Client: Here is the target, a heavy metal-associated domain protein from Eubacteriales: MTKVFINGMSCEHCVNRVKQALEAIGGLSAVRVDLNGRCATFEGKASNAALISAIEEIGFEVSKIEDDE

And the starting nanobody, numbered sequentially along its chain: QVQLQESGGGLVQAGGSLRLSCKASGIAVSDVKITWYRQAPGKERELVALITRLGLIATVDSVKGRFTISRDNVQNTVYLEMNNLKPEDTAVYYCNAREYETLRDYWGQGTQVTVSS

Predicted starting complex, target first:
Amino acid sequence: MTKVFINGMSCEHCVNRVKQALEAIGGLSAVRVDLNGRCATFEGKASNAALISAIEEIGFEVSKIEDDE
Amino acid sequence: QVQLQESGGGLVQAGGSLRLSCKASGIAVSDVKITWYRQAPGKERELVALITRLGLIATVDSVKGRFTISRDNVQNTVYLEMNNLKPEDTAVYYCNAREYETLRDYWGQGTQVTVSS
């Protein structure tokens, strides 16, 4: 499971945008976005570069990535 | 006006090293995400490495352990240190700066890296 901490999410529309951006990467499953926790979690593999690019391209900011493989 | 200038490219033998520089003016490198891309002839441009505004660093798997990105806020420059270079690393390397809130992009002109066998 990977957890990505995200600054700038303030509403349910932000949650949906982040979820869609992560799902577009490919190879990820069980994508969940937690507005109150300011994070997203998922299964599968993606490079940290792809994760950061996807999220920051839509206007949010990655503060941390935790990967407990 | 915002400008990015890449430098440090050149011709190098396989196994060699180069350090690319992306010098910014008109914007602080600490206020933006800097991404290095490369584009080989006949191929699509690909992301290589990035450093975020908050200093988070990531590289793609194909260059992991060989390329290192770093930022010098005093010289307003981002570096890409490339070690153990391979012929498949041959490309034009571009730096991109992306502002966090405005989503504006700025691009450098590119610097050629050629790795001979």

Where do they meet?

Consultant: On a target helix running through N48, A49, I52, S53, E56 and E57, and on the neighboring strand carrying E61, V62 and S63. The binder's CDR2 covers target A49, I52 and the strand, while CDR1 and CDR3 sit around the glutamates. All the structures and outcomes I describe are computed, not measured.

Client: Does combining K33L, A58D and L103G hurt binding?

Consultant: Yes, predicted binding falls sharply, and no reliable pose emerges. In the parent, the best design so far, these residues touch target E56, N48 and A49, and G59, respectively. Aspartate may be costly to bury, and glycine removes a side chain, but this step cannot separate the causes.

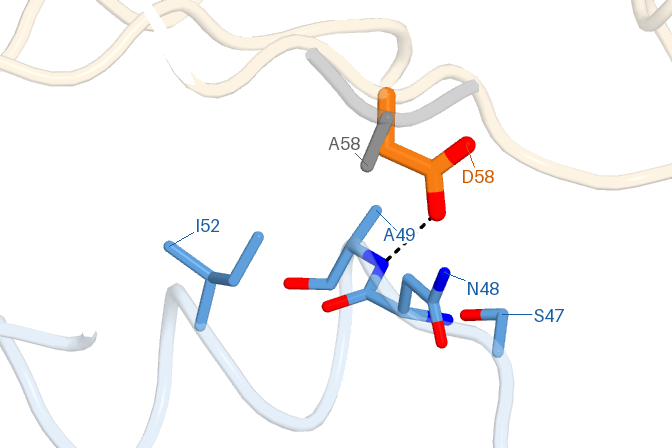
A58D near target N48, A49 and I52, with the old side chain gray, the new one orange and target residues blue. Each close-up shows one of several predicted models, with close polar atoms joined by dashes; the description keeps to bonds found in a majority of the models.

Client: Would K33L alone compromise the hold on the target?

Consultant: Unlikely; the predicted hold tightens, making this the new parent. Leucine in CDR1 lies against target E56, as lysine did, perhaps suiting the glutamate's nonpolar stem. Binder Y37 gains a hydrogen bond to target E57 and binder L50 reaches target S53, though binder L103 leaves target G59. The previous collapse therefore probably involves the other edits.

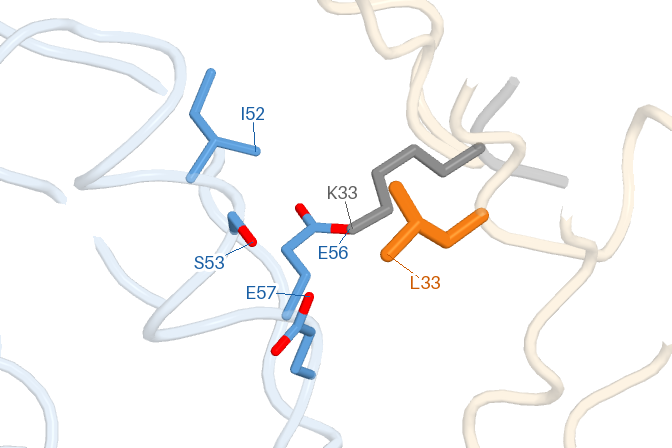
K33L beside target I52, S53, E56 and E57.

Client: With I57E, E101R and D105N, does the binder become less sticky?

Consultant: No, it is predicted to become stickier, and all three carry forward. None of these positions, in CDR2 and CDR3, steadily touches the target before or after. Elsewhere, binder L47 meets target A49 and L103 returns to target G59, while some contacts with target E56 and E57 disappear. A more positive CDR3 may suit this acidic surface, but no single edit can take the credit.

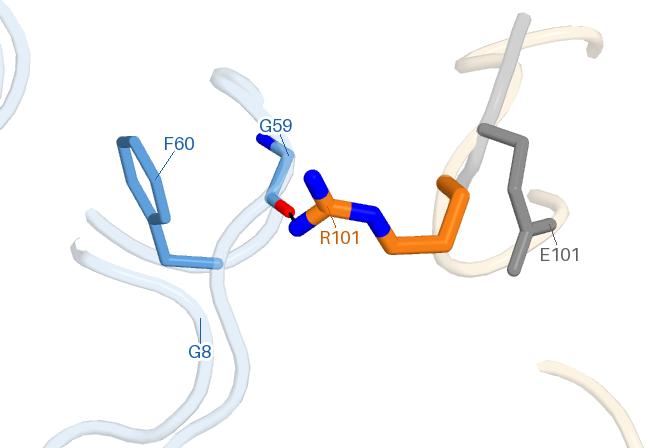
E101R with target G8, G59 and F60.

Client: If the parent acquires I34V, which way does binding move?

Consultant: Probably nowhere; the prediction stays flat, and the parent stands. Neither side chain at this CDR1 position makes lasting contact with the target.

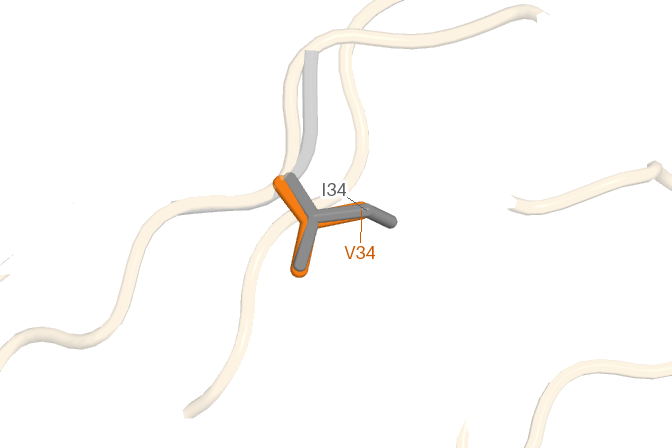
I34V, with no target residue close enough to draw.

Client: Evaluate the effect of L50F on affinity.

Consultant: Predicted affinity decreases greatly. Leucine in CDR2 nestles against target A49, I52 and S53; phenylalanine keeps only the first two. Binder L47, A58 and L103 also lose contacts, suggesting that the rigid ring wedges the surfaces apart.

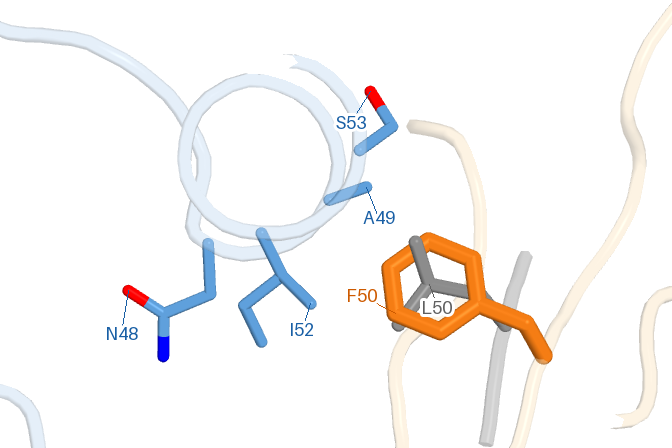
L50F against target N48, A49, I52 and S53.

Client: Does the R98W variant lose affinity?

Consultant: Yes, in the prediction. Arginine in CDR3 rests on target E57. Tryptophan keeps that contact and adds packing and a backbone hydrogen bond at target E56, but binder L103 loses target I58 and G59. Displacing that neighbor, or giving up positive charge near the glutamates, may outweigh the additions.

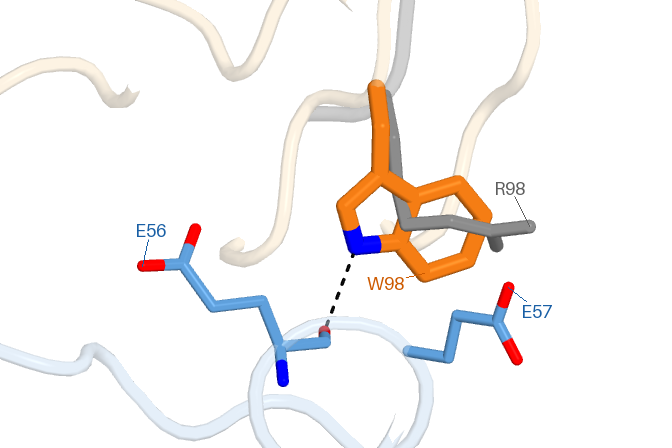
R98W beside target E56 and E57.

Client: Does A28T hurt binding?

Consultant: No, predicted binding is essentially unchanged, so the parent stays. This CDR1 position is off the interface with either residue.

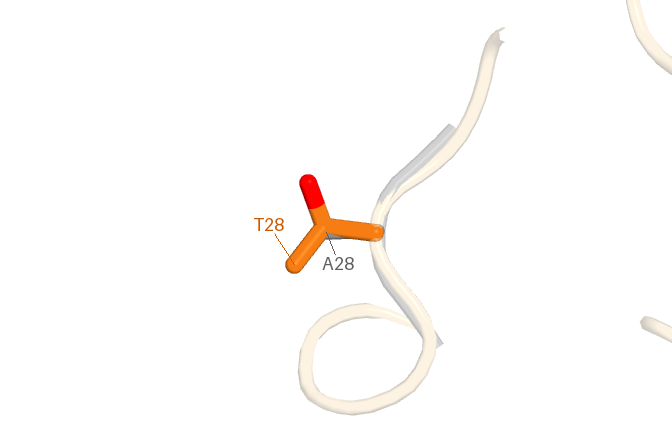
A28T, with no target residue near enough to show.

Client: Would L50N compromise the hold?

Consultant: Unlikely; the modelled hold tightens, and this becomes the parent. Asparagine gives up target S53, still touches A49 and I52, and hydrogen-bonds to the backbone of A49. Binder L33 regains target E56, binder L47 adds target A50, and binder L56 shifts from target V62 to I65. An amide of roughly leucine's size appears to fill the space while adding a polar anchor.

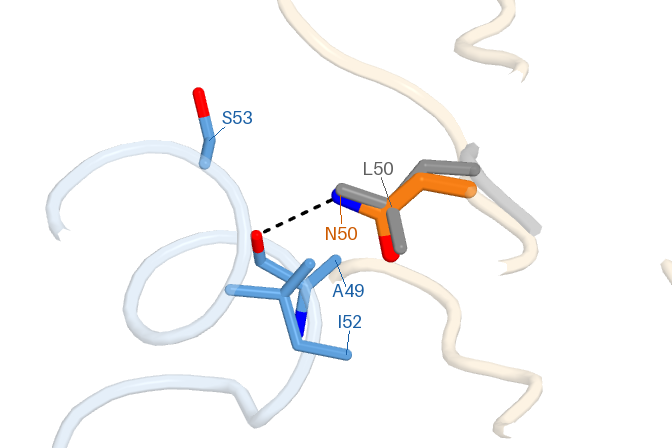
L50N beside target A49, I52 and S53.

Client: With N50Y, Y100L and L103M, is the binder less sticky?

Consultant: Yes, far less by prediction, with no dependable pose. In the parent, N50 bonds to target A49, Y100 touches target E61, and L103 covers target I58 and G59. Tyrosine at 50 is a suspect, given phenylalanine's result, but the CDR3 edits may contribute.

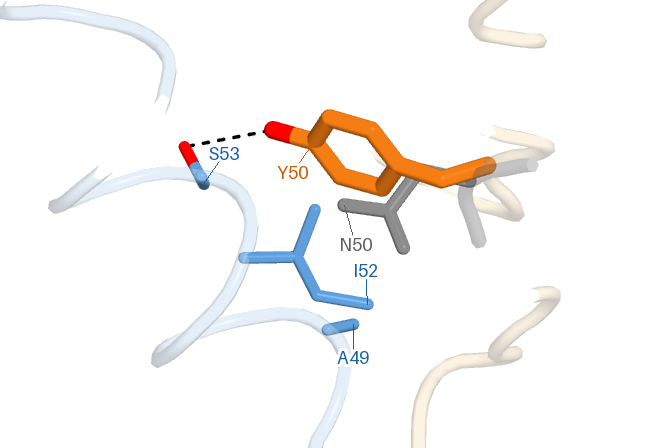
N50Y with target A49, I52 and S53.

Client: If the parent acquires N50A, T52A and L54I, where does binding go?

Consultant: Steeply downward, the prediction says. Alanine at 50 loses the hydrogen bond and only grazes target A49. Alanine at 52 scarcely reaches target I52 and E56, which threonine rests against. Isoleucine preserves leucine's contacts with target E61 and S63. The alanines plausibly leave gaps, though neither is tested alone.

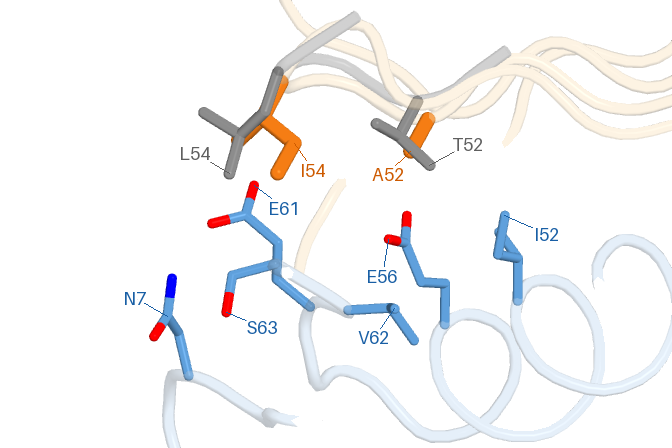
L54I and T52A near target I52, E56, E61, V62 and S63.

Client: Evaluate the effect of D31S on affinity.

Consultant: There is no discernible predicted effect, and the edit is not kept. Neither residue at this CDR1 position steadily touches the target. Binder L56 picks up target V62, while binder Y37 loses its bond to target E57.

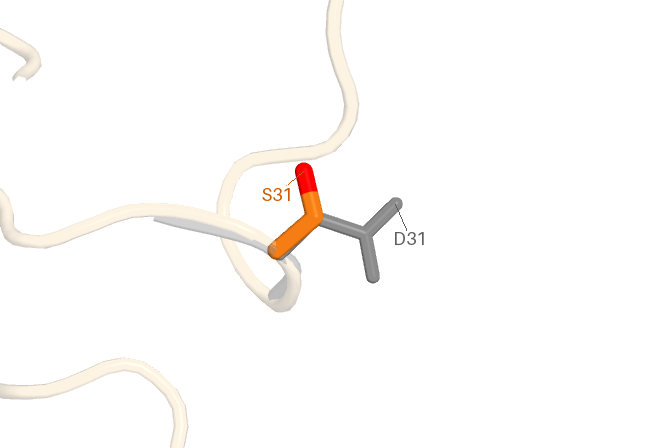
D31S, with no target residue within drawing range.

Client: Does the T52L variant lose affinity?

Consultant: Yes, a great deal of predicted affinity. Leucine keeps threonine's contacts with target I52 and E56 and adds V62, but binder Y37 no longer bonds to target E57. The larger side chain may crowd the middle of the interface and tilt the binder.

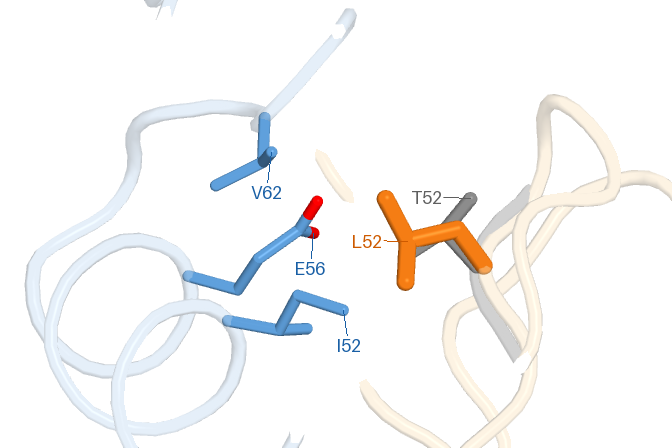
T52L among target I52, E56 and V62.

Client: Does R53N hurt binding?

Consultant: Yes, predicted binding weakens. Arginine's salt bridge from CDR2 to target E61 becomes a neutral hydrogen bond. Binder R98 and Y100 gain hydrogen bonds to the target helix, but these apparently cannot replace the charge pair.

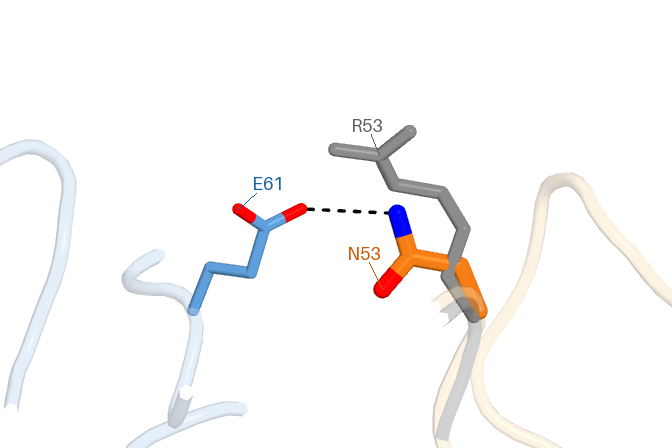
R53N beside target E61.

Client: Would N50L, T52S and A58T together compromise the hold?

Consultant: Yes, severely, in the prediction. Leucine regains target S53 but forfeits the backbone bond to A49. Serine loses target I52 and only brushes E56, while threonine at 58 retains target N48 and A49. Binder Y37 and L47 lose their contacts too. Leucine at 50 is already the less favored choice, and the other edits may deepen the loss.

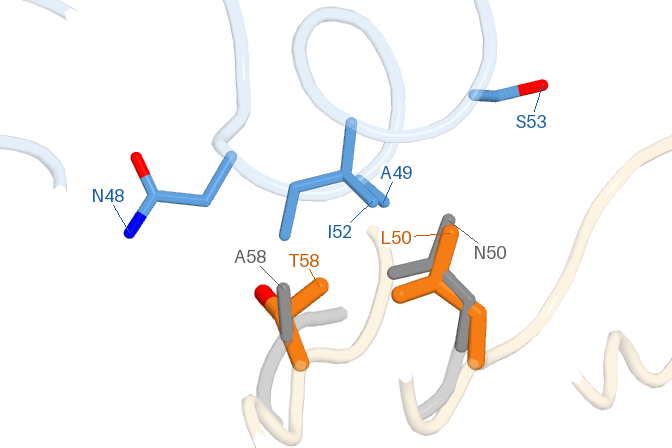
N50L and A58T with target N48, A49, I52 and S53.

Client: With T52K, R53Q and Y100T, does the binder become less sticky?

Consultant: Yes, predicted binding drops heavily, and no trustworthy pose remains. The edits put a long, charged chain where threonine meets target I52, remove the charge paired with target E61, and take away the ring touching that glutamate. Any of them could be responsible.

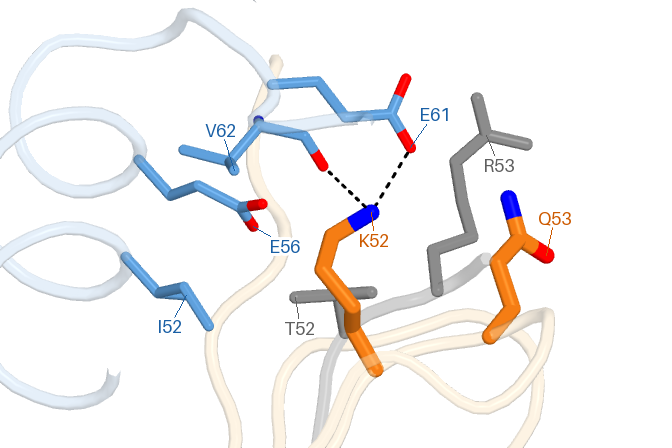
T52K and R53Q near target I52, E56, E61 and V62.

Client: If the parent acquires L54A, which way does binding move?

Consultant: Downward, according to the prediction. Leucine in CDR2 lies across target E61 and S63, whereas alanine makes no steady contact. Binder T52 also loses target E56, and binder Y37 its bond to target E57, so leucine's reach probably helps seat the binder.

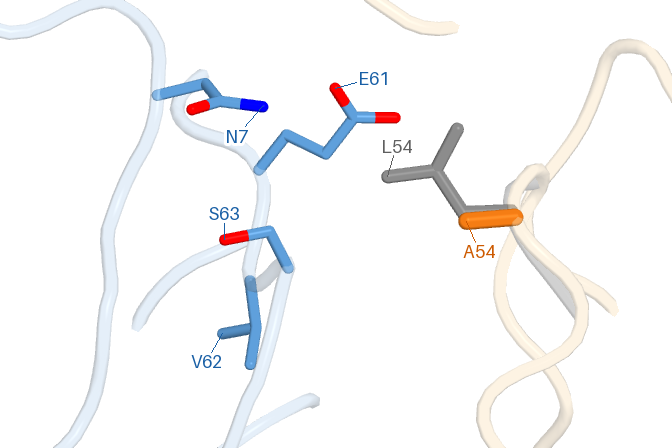
L54A with target N7, E61, V62 and S63.

Client: Evaluate the effect of L33H on affinity.

Consultant: Computed affinity decreases. Histidine touches target E56, as leucine does, and even adds a hydrogen bond to it, so the contacts do not explain the loss. Since leucine also outperforms lysine, this spot may prefer a nonpolar side chain.

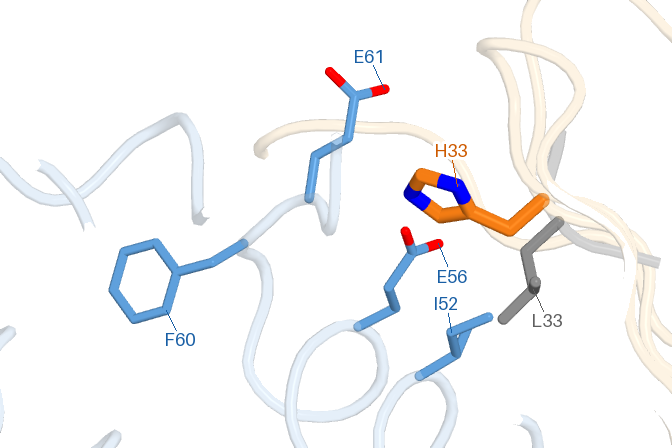
L33H near target I52, E56, F60 and E61.

Client: Does the L56R variant lose affinity?

Consultant: Yes, the predicted loss is large. Leucine in CDR2 spans target I52 and I65; arginine keeps only I52, and binder L33 and L103 lose contacts as well. A charged group probably sits poorly on this hydrophobic patch.

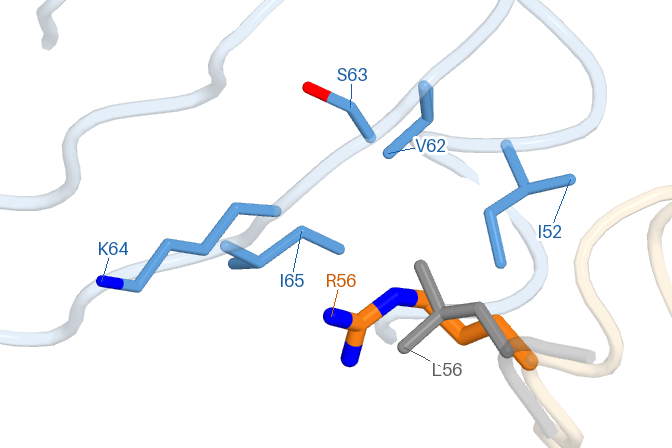
L56R beside target I52, V62, S63, K64 and I65.

Client: Does A58Y hurt binding?

Consultant: Yes, badly in the prediction, which finds no convincing pose. Alanine in CDR2 sits close against target N48 and A49, likely leaving no room for a ring.

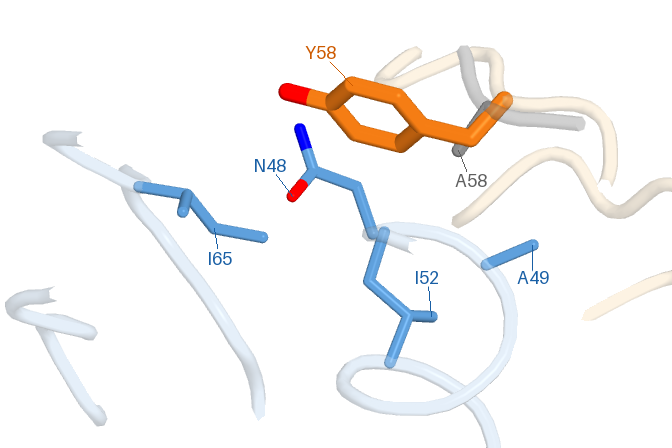
A58Y with target N48, A49, I52 and I65.

Client: Which design comes out best overall?

Consultant: The one carrying K33L, L50N, I57E, E101R and D105N. Its predicted binding is far better than the start's, and its interface is modelled with confidence.

Its sequence is: QVQLQESGGGLVQAGGSLRLSCKASGIAVSDVLITWYRQAPGKERELVANITRLGLEATVDSVKGRFTISRDNVQNTVYLEMNNLKPEDTAVYYCNAREYRTLRNYWGQGTQVTVSS

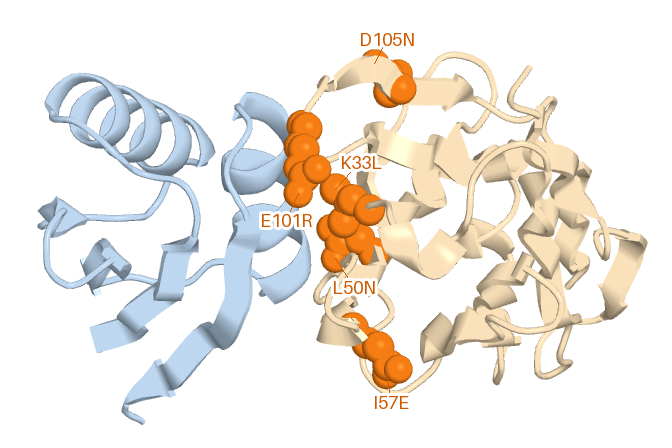
The final complex, with the target pale blue, the binder pale orange and side chains that differ from the start as orange spheres.

Client: What does this target want from a binder?

Consultant: The predictions favor a closely fitted CDR2. That means asparagine at binder position 50 to bond with the backbone of target A49, compact threonine at 52 against target I52 and E56, and small alanine at 58 against target N48 and A49. They also favor arginine at 53 to pair with target E61, leucine at 54 to reach the strand, and leucine at 56 to cover target I52 and I65.

Around that core, binder L33 and R98 suit target E56 and E57. Binder Y37, L47, Y100 and L103 add contacts, though none is tested alone. The trio I57E, E101R and D105N helps as a group, while the edits at 28, 31 and 34 make little difference.

The predictions argue against aromatic rings at binder positions 50, 58 and 98, extra bulk at 52, removing the charge at 53, trimming 54 to alanine, and arginine at 56. An added hydrogen bond appears to pay only when the side chain also fits its surroundings.